A lysine on a helix of the target, met by a cluster of binder aspartates, stands out in a site made largely of strands and loops. The target is a metazoan protein containing the clathrin adaptor alpha-adaptin appendage C-terminal subdomain, and its partner is an 88-residue minibinder.

Target sequence: MLAQIQQMINAECIDDYTDAPSIVVSFVCNNVSQKITIKLPLTINKFFEPTEMNGESFFARWKNLGNANQQRSQKIFKASIPMDLQAARTKIMGFGMQLLDGIDPNLDNFVCAGIIHMRSQQVGCLLRLEPNKNAQMYRLTVRSSKETVSVELCDLLADQF

Starting binder: MIRLRDLNEEKFKPSPNSKEIKATFFILEIDDDGIAKGRVIFTDEDGDSRSEDFSLPVVSSPSDIDISVSFESSGVKLDAKTKIKVSN

The predicted pose of the binder on its target:
Amino acid sequence: MLAQIQQMINAECIDDYTDAPSIVVSFVCNNVSQKITIKLPLTINKFFEPTEMNGESFFARWKNLGNANQQRSQKIFKASIPMDLQAARTKIMGFGMQLLDGIDPNLDNFVCAGIIHMRSQQVGCLLRLEPNKNAQMYRLTVRSSKETVSVELCDLLADQF
Amino acid sequence: MIRLRDLNEEKFKPSPNSKEIKATFFILEIDDDGIAKGRVIFTDEDGDSRSEDFSLPVVSSPSDIDISVSFESSGVKLDAKTKIKVSN
């Protein structure tokens, strides 16, 4: 290794977040230039703050966010075969989420609550992951106060699960 | 240019909607044709990273390379507060 250069970058989530950002790096030497583009590892879960919540509070908010004025997203996706619920638990926590035990009456279900922090707003998010062992499939539902957050968080988790 | 020992004076303030990304640029070698081979690694606060290799011709010294960063995406405002050159 001949040289090392470090650059610190502050990344602020703003209200129109739709996807992890890309960065363009330009290198110039002796009038020769090259550009590279790299997608940064700033997926929406990086701005998620877990929230502790009891079952009464969770389901009251869940119902409220499920009404016509609420924003929700749902995806059904394939589990690893055979389905390993302990591995699923570990993966959820690896996204920076906190499982709320004893909330869902179905003990196989995974439940999370939290806030996505943006420049001018905080978006409350509730997540419910339902295994179907017979089909080896998961159903993920995300409800939040902002549609784009619900869609992006749901897509992210379903795609990387 | 800010020396490595001065880095702490320009730290970003913690914020729940903001994250720090460390971009580390390596010049790994300069071959006999003057081609510099390198790598850039972007690492977040959780240790998650992305990397890319690059080559620059007509390089006699790593100090001759200018590096700049700009942004192509919406939804995240990226701001660079410091540049640091570190050599062997």
């Amino acid at each position: 290794m001949l040289a090392q250069i470090q650059q610190m970058i502050n990344a602020e989530c703003i209200d129109d977040y739709t996807d992890a950002p890309s960065i363009v790096v330009s290198f110039v030497c002796n009038n020769v230039s090259q550009k590279i583009t790299i997608k940064l590892p700033l997926t929406i879960n990086k701005f998620f703050e877990p929230t502790e919540m009891n079952g009464e509070s969770f389901f009251a908010r869940w119902k409220n966010l499920g009404n016509a004025n609420q924003q929700r997203s749902q995806k059904i996706f394939k589990a690893s075969i055979p389905m390993d619920l302990q591995a699923a638990r570990t993966k959820i926590m690896g996204f920076g989420m906190q499982l709320l035990d004893g909330i869902d009456p179905n003990l196989d279900n995974f439940v999370c609550a939290g806030i996505i922090h943006m420049r001018s707003q905080q978006v409350g998010c509730l997540l419910r992951l339902e295994p179907n062992k017979n089909a080896q499939m998961y159903r993920l539902t995300v409800r939040s106060s902002k549609e784009t957050v619900s869609v992006e968080l749901c897509d992210l988790l379903a795609d990387q699960f | 240019m800010i020396r490595l020992r001065d880095l702490n004076e320009e730290k970003f303030k913690p914020s729940p909607n903001s994250k720090e990304i460390k971009a580390t640029f390596f010049i790994l070698e300069i071959d006999d044709d003057g081609i510099a081979k390198g790598r850039v690694i972007f690492t977040d606060e959780d240790g998650d990273s992305r990397s890319e290799d690059f080559s620059l011709p007509v390089v006699s010294s790593p100090s001759d390379i200018d590096i700049s960063v700009s942004f192509e995406s919406s939804g995240v405002k990226l701001d660079a507060k410091t540049k640091i050159k570190v050599s062997n």

All structures and outcomes here are computed, with each verdict resting on a model's score for the interface rather than on an experiment. Each candidate carries swaps in the baseline, the best binder so far, and is compared with it.

## Candidate 1

What follows from Asp46 to Val with Asn88 to Val?

Prediction: The pair is neutral and is not kept. Both sit in loops. Asp46 forms a salt bridge with target Lys46 and Asn88 grazes target Leu2, whereas neither valine holds a contact. Binder Asp44 and Asp48 also pair with the lysine, which may cover the loss.

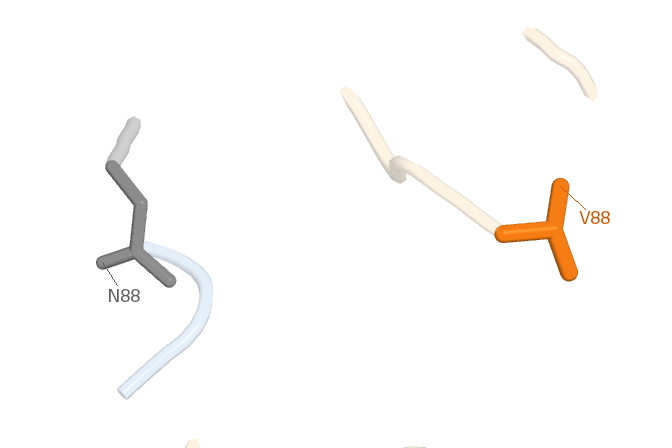
Asn88 to Val, with the old binder overlaid on the new pose, the old side chain gray, the new one orange and no target residue (otherwise blue) near enough to draw. Only one of the repeated predictions is pictured each time, with dashes for its possible hydrogen bonds; some don't hold up in repeat predictions, and the text doesn't count them.

## Candidate 2

How do Ile27 to Val and Ile84 to Thr fare?

Prediction: They score level with the baseline, which stays. In strand 1, Val27 preserves the backbone hydrogen bonds to target Leu2 and Ala3, suggesting that isoleucine's extra carbon is dispensable. In strand 6, Thr84 turns a glancing contact with target Gln6 into a backbone bond.

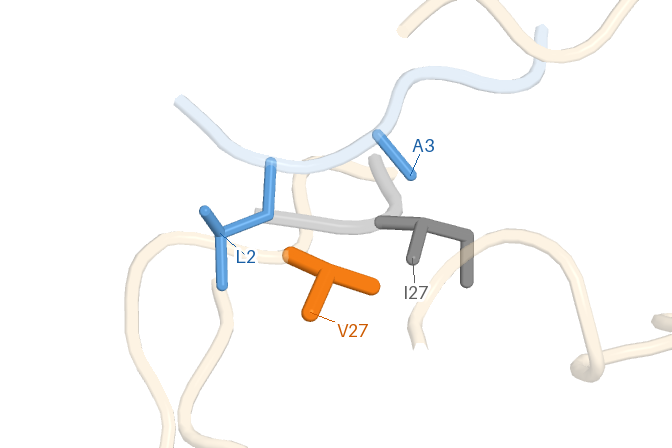
Ile27 to Val beside target Leu2 and Ala3.

## Candidate 3

What does Phe12 to Tyr do?

Prediction: The swap is neutral and is set aside. The loop phenylalanine lies against target Met8, Ile9 and Asn10, while tyrosine finds no lasting contact. That packing apparently contributes little.

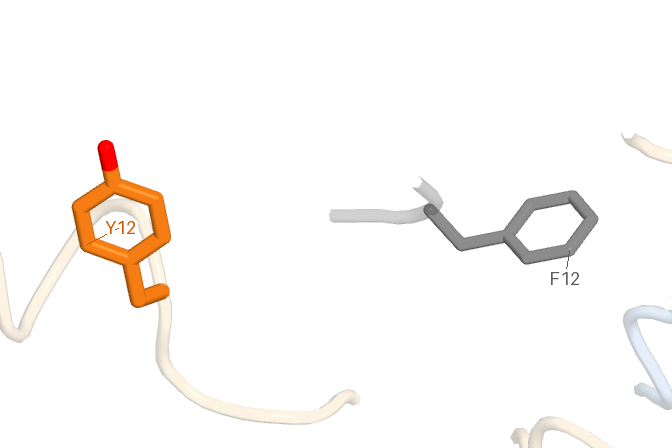
Phe12 to Tyr, with the old binder overlaid on the new pose and no target residue in range.

## Candidate 4

What comes of Phe25 to Trp?

Prediction: The score is about even, so phenylalanine stays. This strand 1 residue bonds to target Ile5 through the backbone and rests on target Val25. The larger indole adds packing against target Ile5 and Ile38 and a hydrogen bond to Gln7, perhaps offset by contacts lost elsewhere.

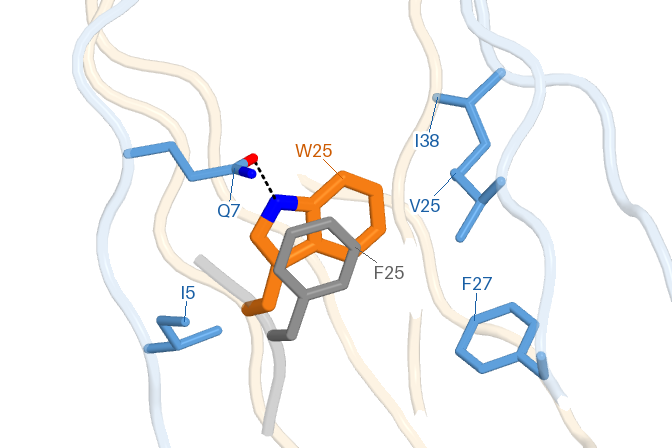
Phe25 to Trp among target Ile5, Gln7, Val25, Phe27 and Ile38.

## Candidate 5

How does Pro57 to Ala with Ala80 to Thr compare?

Prediction: Together they are neutral, and neither is retained. In strand 3, Pro57 brushes target Val32; alanine, which has the amide hydrogen that proline lacks, makes a backbone hydrogen bond to target Gln34. Loop position 80 only skims target Gln7 through Ile9 either way.

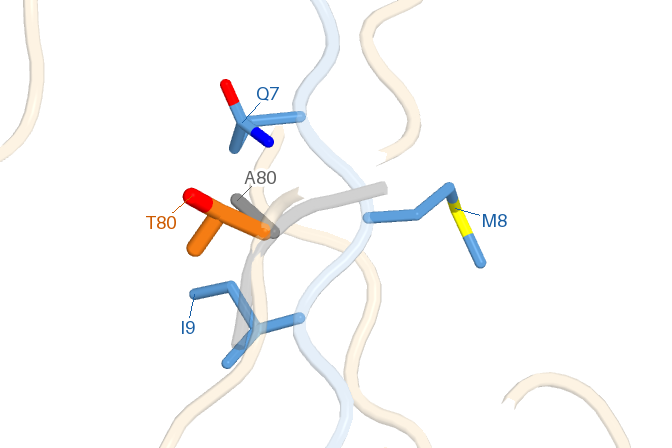
Ala80 to Thr near target Gln7, Met8 and Ile9.

## Candidate 6

What is the effect of Glu29 to Gln?

Prediction: It is neutral, leaving the baseline in place. Both versions of this strand 1 residue hardly reach target Leu2, so the charge probably matters little.

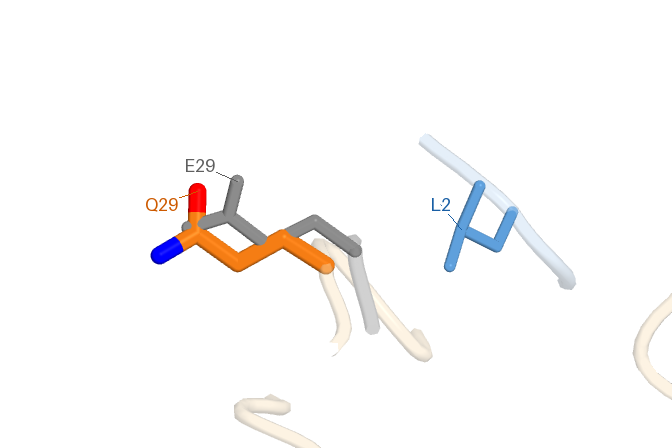
Glu29 to Gln near target Leu2.

## Candidate 7

How does Phe12 to Lys fare?

Prediction: It roughly ties with the baseline and is dropped. Like tyrosine, lysine gives up the packing against target Met8, Ile9 and Asn10, further evidence that this loop contact is optional.

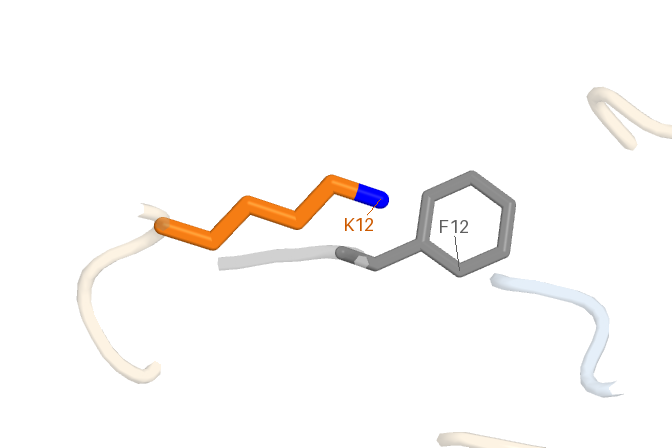
Phe12 to Lys, with the old binder overlaid on the new pose and no target residue close enough to show.

## Candidate 8

What follows from Phe25 to Tyr with Ile84 to Ala?

Prediction: The combination is neutral and is not carried forward. Tyr25 keeps phenylalanine's contacts, adds packing against target Ile5 and Phe27, and hydrogen bonds to target Gln7. Position 84, already peripheral, loses its faint touch on target Ile5.

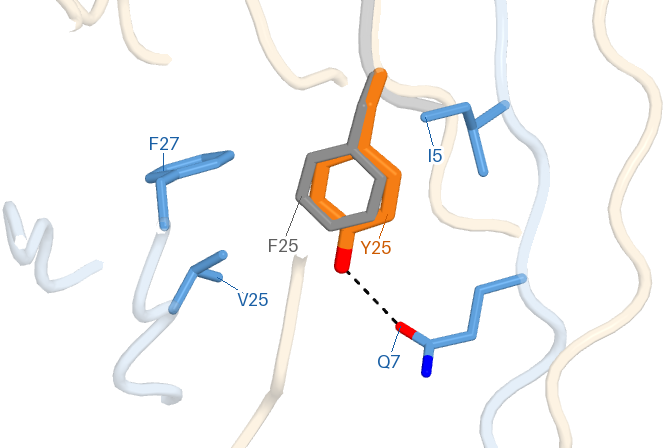
Phe25 to Tyr among target Ile5, Gln7, Val25 and Phe27.

## Candidate 9

What does Asp79 to Ser do?

Prediction: The score hardly moves, and aspartate remains. Serine loses the strand 5 backbone bond to target Asn10. Binder Met1 meanwhile gains hydrogen bonds to target Ile14, Asp15 and Asp16, which may compensate.

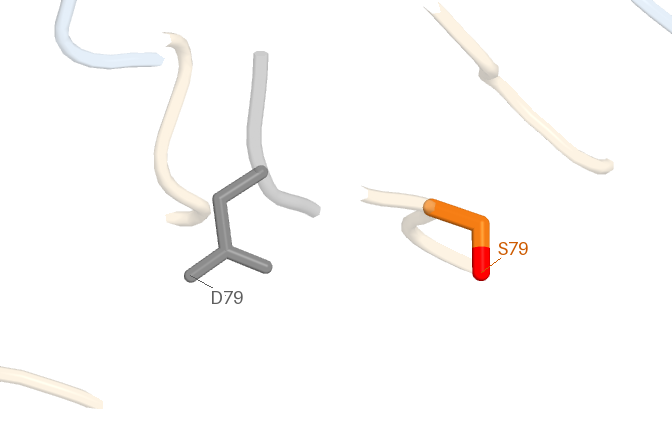
Asp79 to Ser, with the old binder overlaid on the new pose and no target residue in range.

## Candidate 10

How do Phe26 to Val and Ile65 to Phe compare with the baseline?

Prediction: They are neutral as a pair and are left out. Val26 in strand 1 still meets target Met1 and Gln4, and loop residue 65 still meets target Cys29. The pose shifts, however, trading contacts at target Val25 and Val28 for new ones made by the binder's N-terminus.

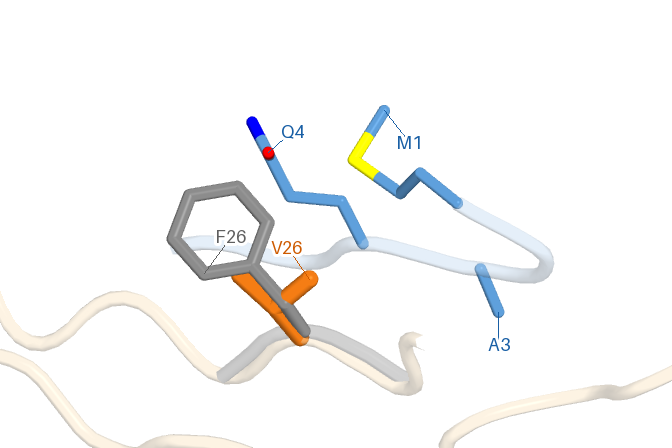
Phe26 to Val beside target Met1, Ala3 and Gln4.

## Candidate 11

What comes of Pro16 to Ser?

Prediction: This loop swap is neutral, so proline stays. Its ring leans on target His117, whereas serine only grazes that residue and target Phe47. The ring's packing seems inessential.

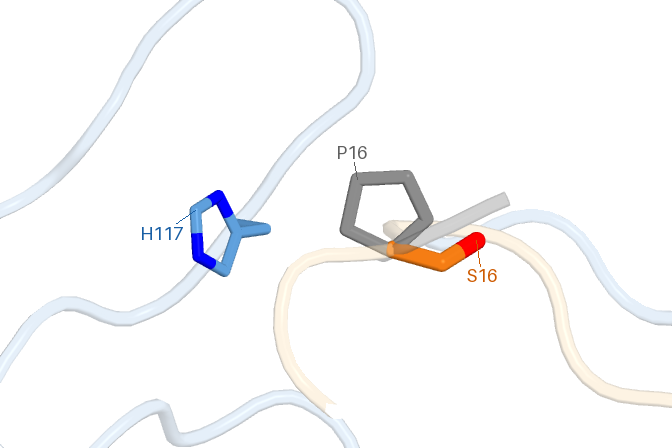
Pro16 to Ser near target His117.

## Candidate 12

What follows from Phe25 to Tyr with Ser68 to Asp?

Prediction: This candidate is superior by the score and becomes the baseline. Tyr25 again adds packing against target Ile5 and Phe27 and a hydrogen bond to Gln7, a plausible fit for a ring with a polar tip. In strand 4, Asp68 simply keeps serine's backbone bond to target Ser26. Tyrosine makes the same contacts in the neutral candidate 8, so they do not explain the gain, and neither swap can take sole credit.

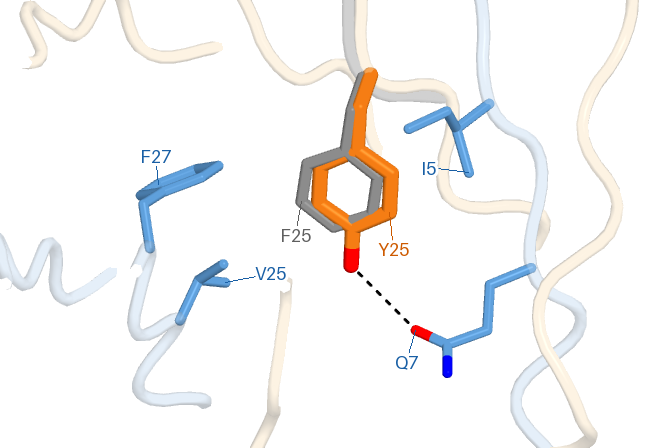
Phe25 to Tyr with target Ile5, Gln7, Val25 and Phe27.

## Candidate 13

What is the effect of Arg50 to Val?

Prediction: The swap is beneficial and joins the baseline. In strand 3, arginine lies against target Ile38 and Pro41 without forming a salt bridge to the target. Valine keeps both contacts and adds target Leu40. A compact hydrocarbon side chain probably suits this nonpolar patch better than a long, charged one. Elsewhere, binder Ala23, Ile65 and Val76 gain packing.

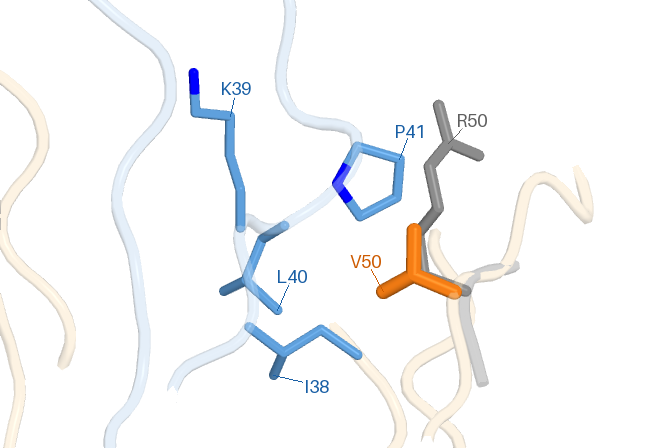
Arg50 to Val beside target Ile38, Lys39, Leu40 and Pro41.

## Candidate 14

How do Pro62 to Tyr and Lys85 to Ile fare?

Prediction: The pair is far inferior by the score and is rejected. Tyr62 extends proline's loop contact with target Leu2 to Ala3, and Ile85 in strand 6 reaches target Gln6, where lysine has no stable partner. Packing is lost elsewhere, between binder Ala23, Val40 and Leu56 and target Ile9, Phe27 and Val28, respectively. Removing proline may loosen the loop, but either swap could be responsible.

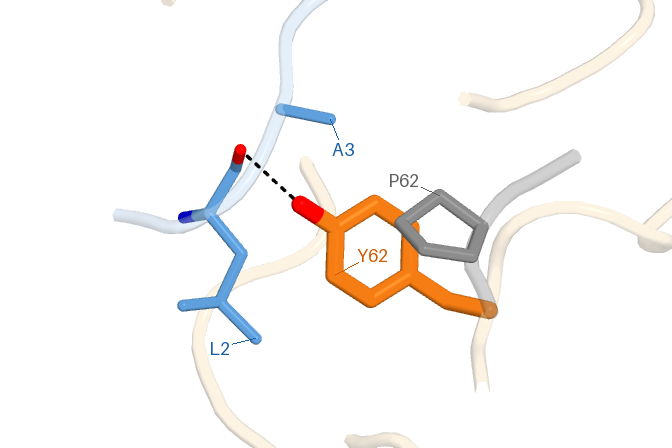
Pro62 to Tyr beside target Leu2 and Ala3.

## Candidate 15

What comes of Leu56 to Tyr with Ser70 to Val?

Prediction: Together they are deleterious, and the baseline holds. Leu56 in strand 3 nestles against target Phe27, Val28, Cys29, Val32 and Ser33. Tyrosine trades Val28 for target Gln34 and hydrogen bonds to the backbone of target Cys29 and Val32. Val70 retains the strand 4 backbone bond to target Val24. Binder strand 1 loses some packing, possibly because the bulkier ring alters the fit, though the swaps cannot be separated.

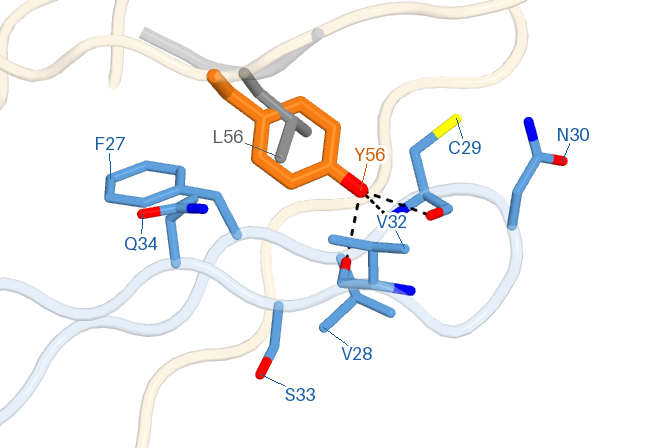
Leu56 to Tyr among target residues including Phe27, Cys29, Val32 and Gln34.

## What the target wants

The best design is candidate 13, which carries Phe25 to Tyr, Arg50 to Val and Ser68 to Asp. It is far superior to the start by the score, and its interface is predicted with confidence.

Final binder: MIRLRDLNEEKFKPSPNSKEIKATYFILEIDDDGIAKGRVIFTDEDGDSVSEDFSLPVVSSPSDIDIDVSFESSGVKLDAKTKIKVSN

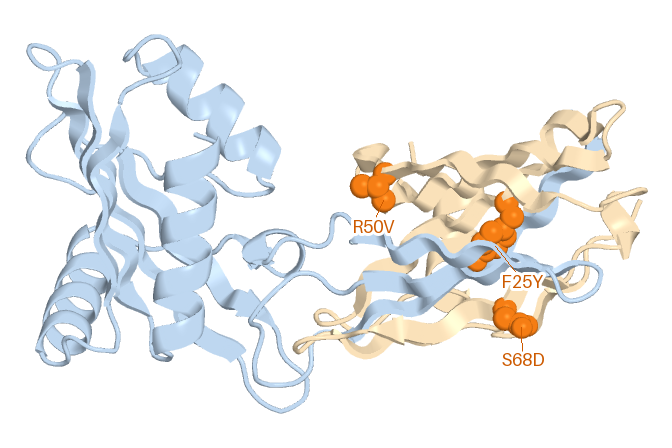
The whole final complex, with the target pale blue, the binder pale orange and side chains that differ from the start as orange spheres.

The predictions favor a binder whose strands 1, 4 and 5 pair with the target's backbone. Nonpolar side chains fill in around that pairing: binder Phe42 and Leu78 cover target Ile9 and Leu40, while binder Phe54, Leu56 and Ile67 surround target Phe27. Aspartates face target Lys46, although the one at binder position 46 appears expendable.

The clearest preference is for compact, nonpolar valine over arginine at binder position 50. Tyr25 and Asp68 are favored as a pair, while positions 12, 16, 29 and 79 tolerate the swaps tried. The predictions argue against Tyr62 with Ile85 and against Tyr56 with Val70, both of which add local contacts while packing is lost elsewhere.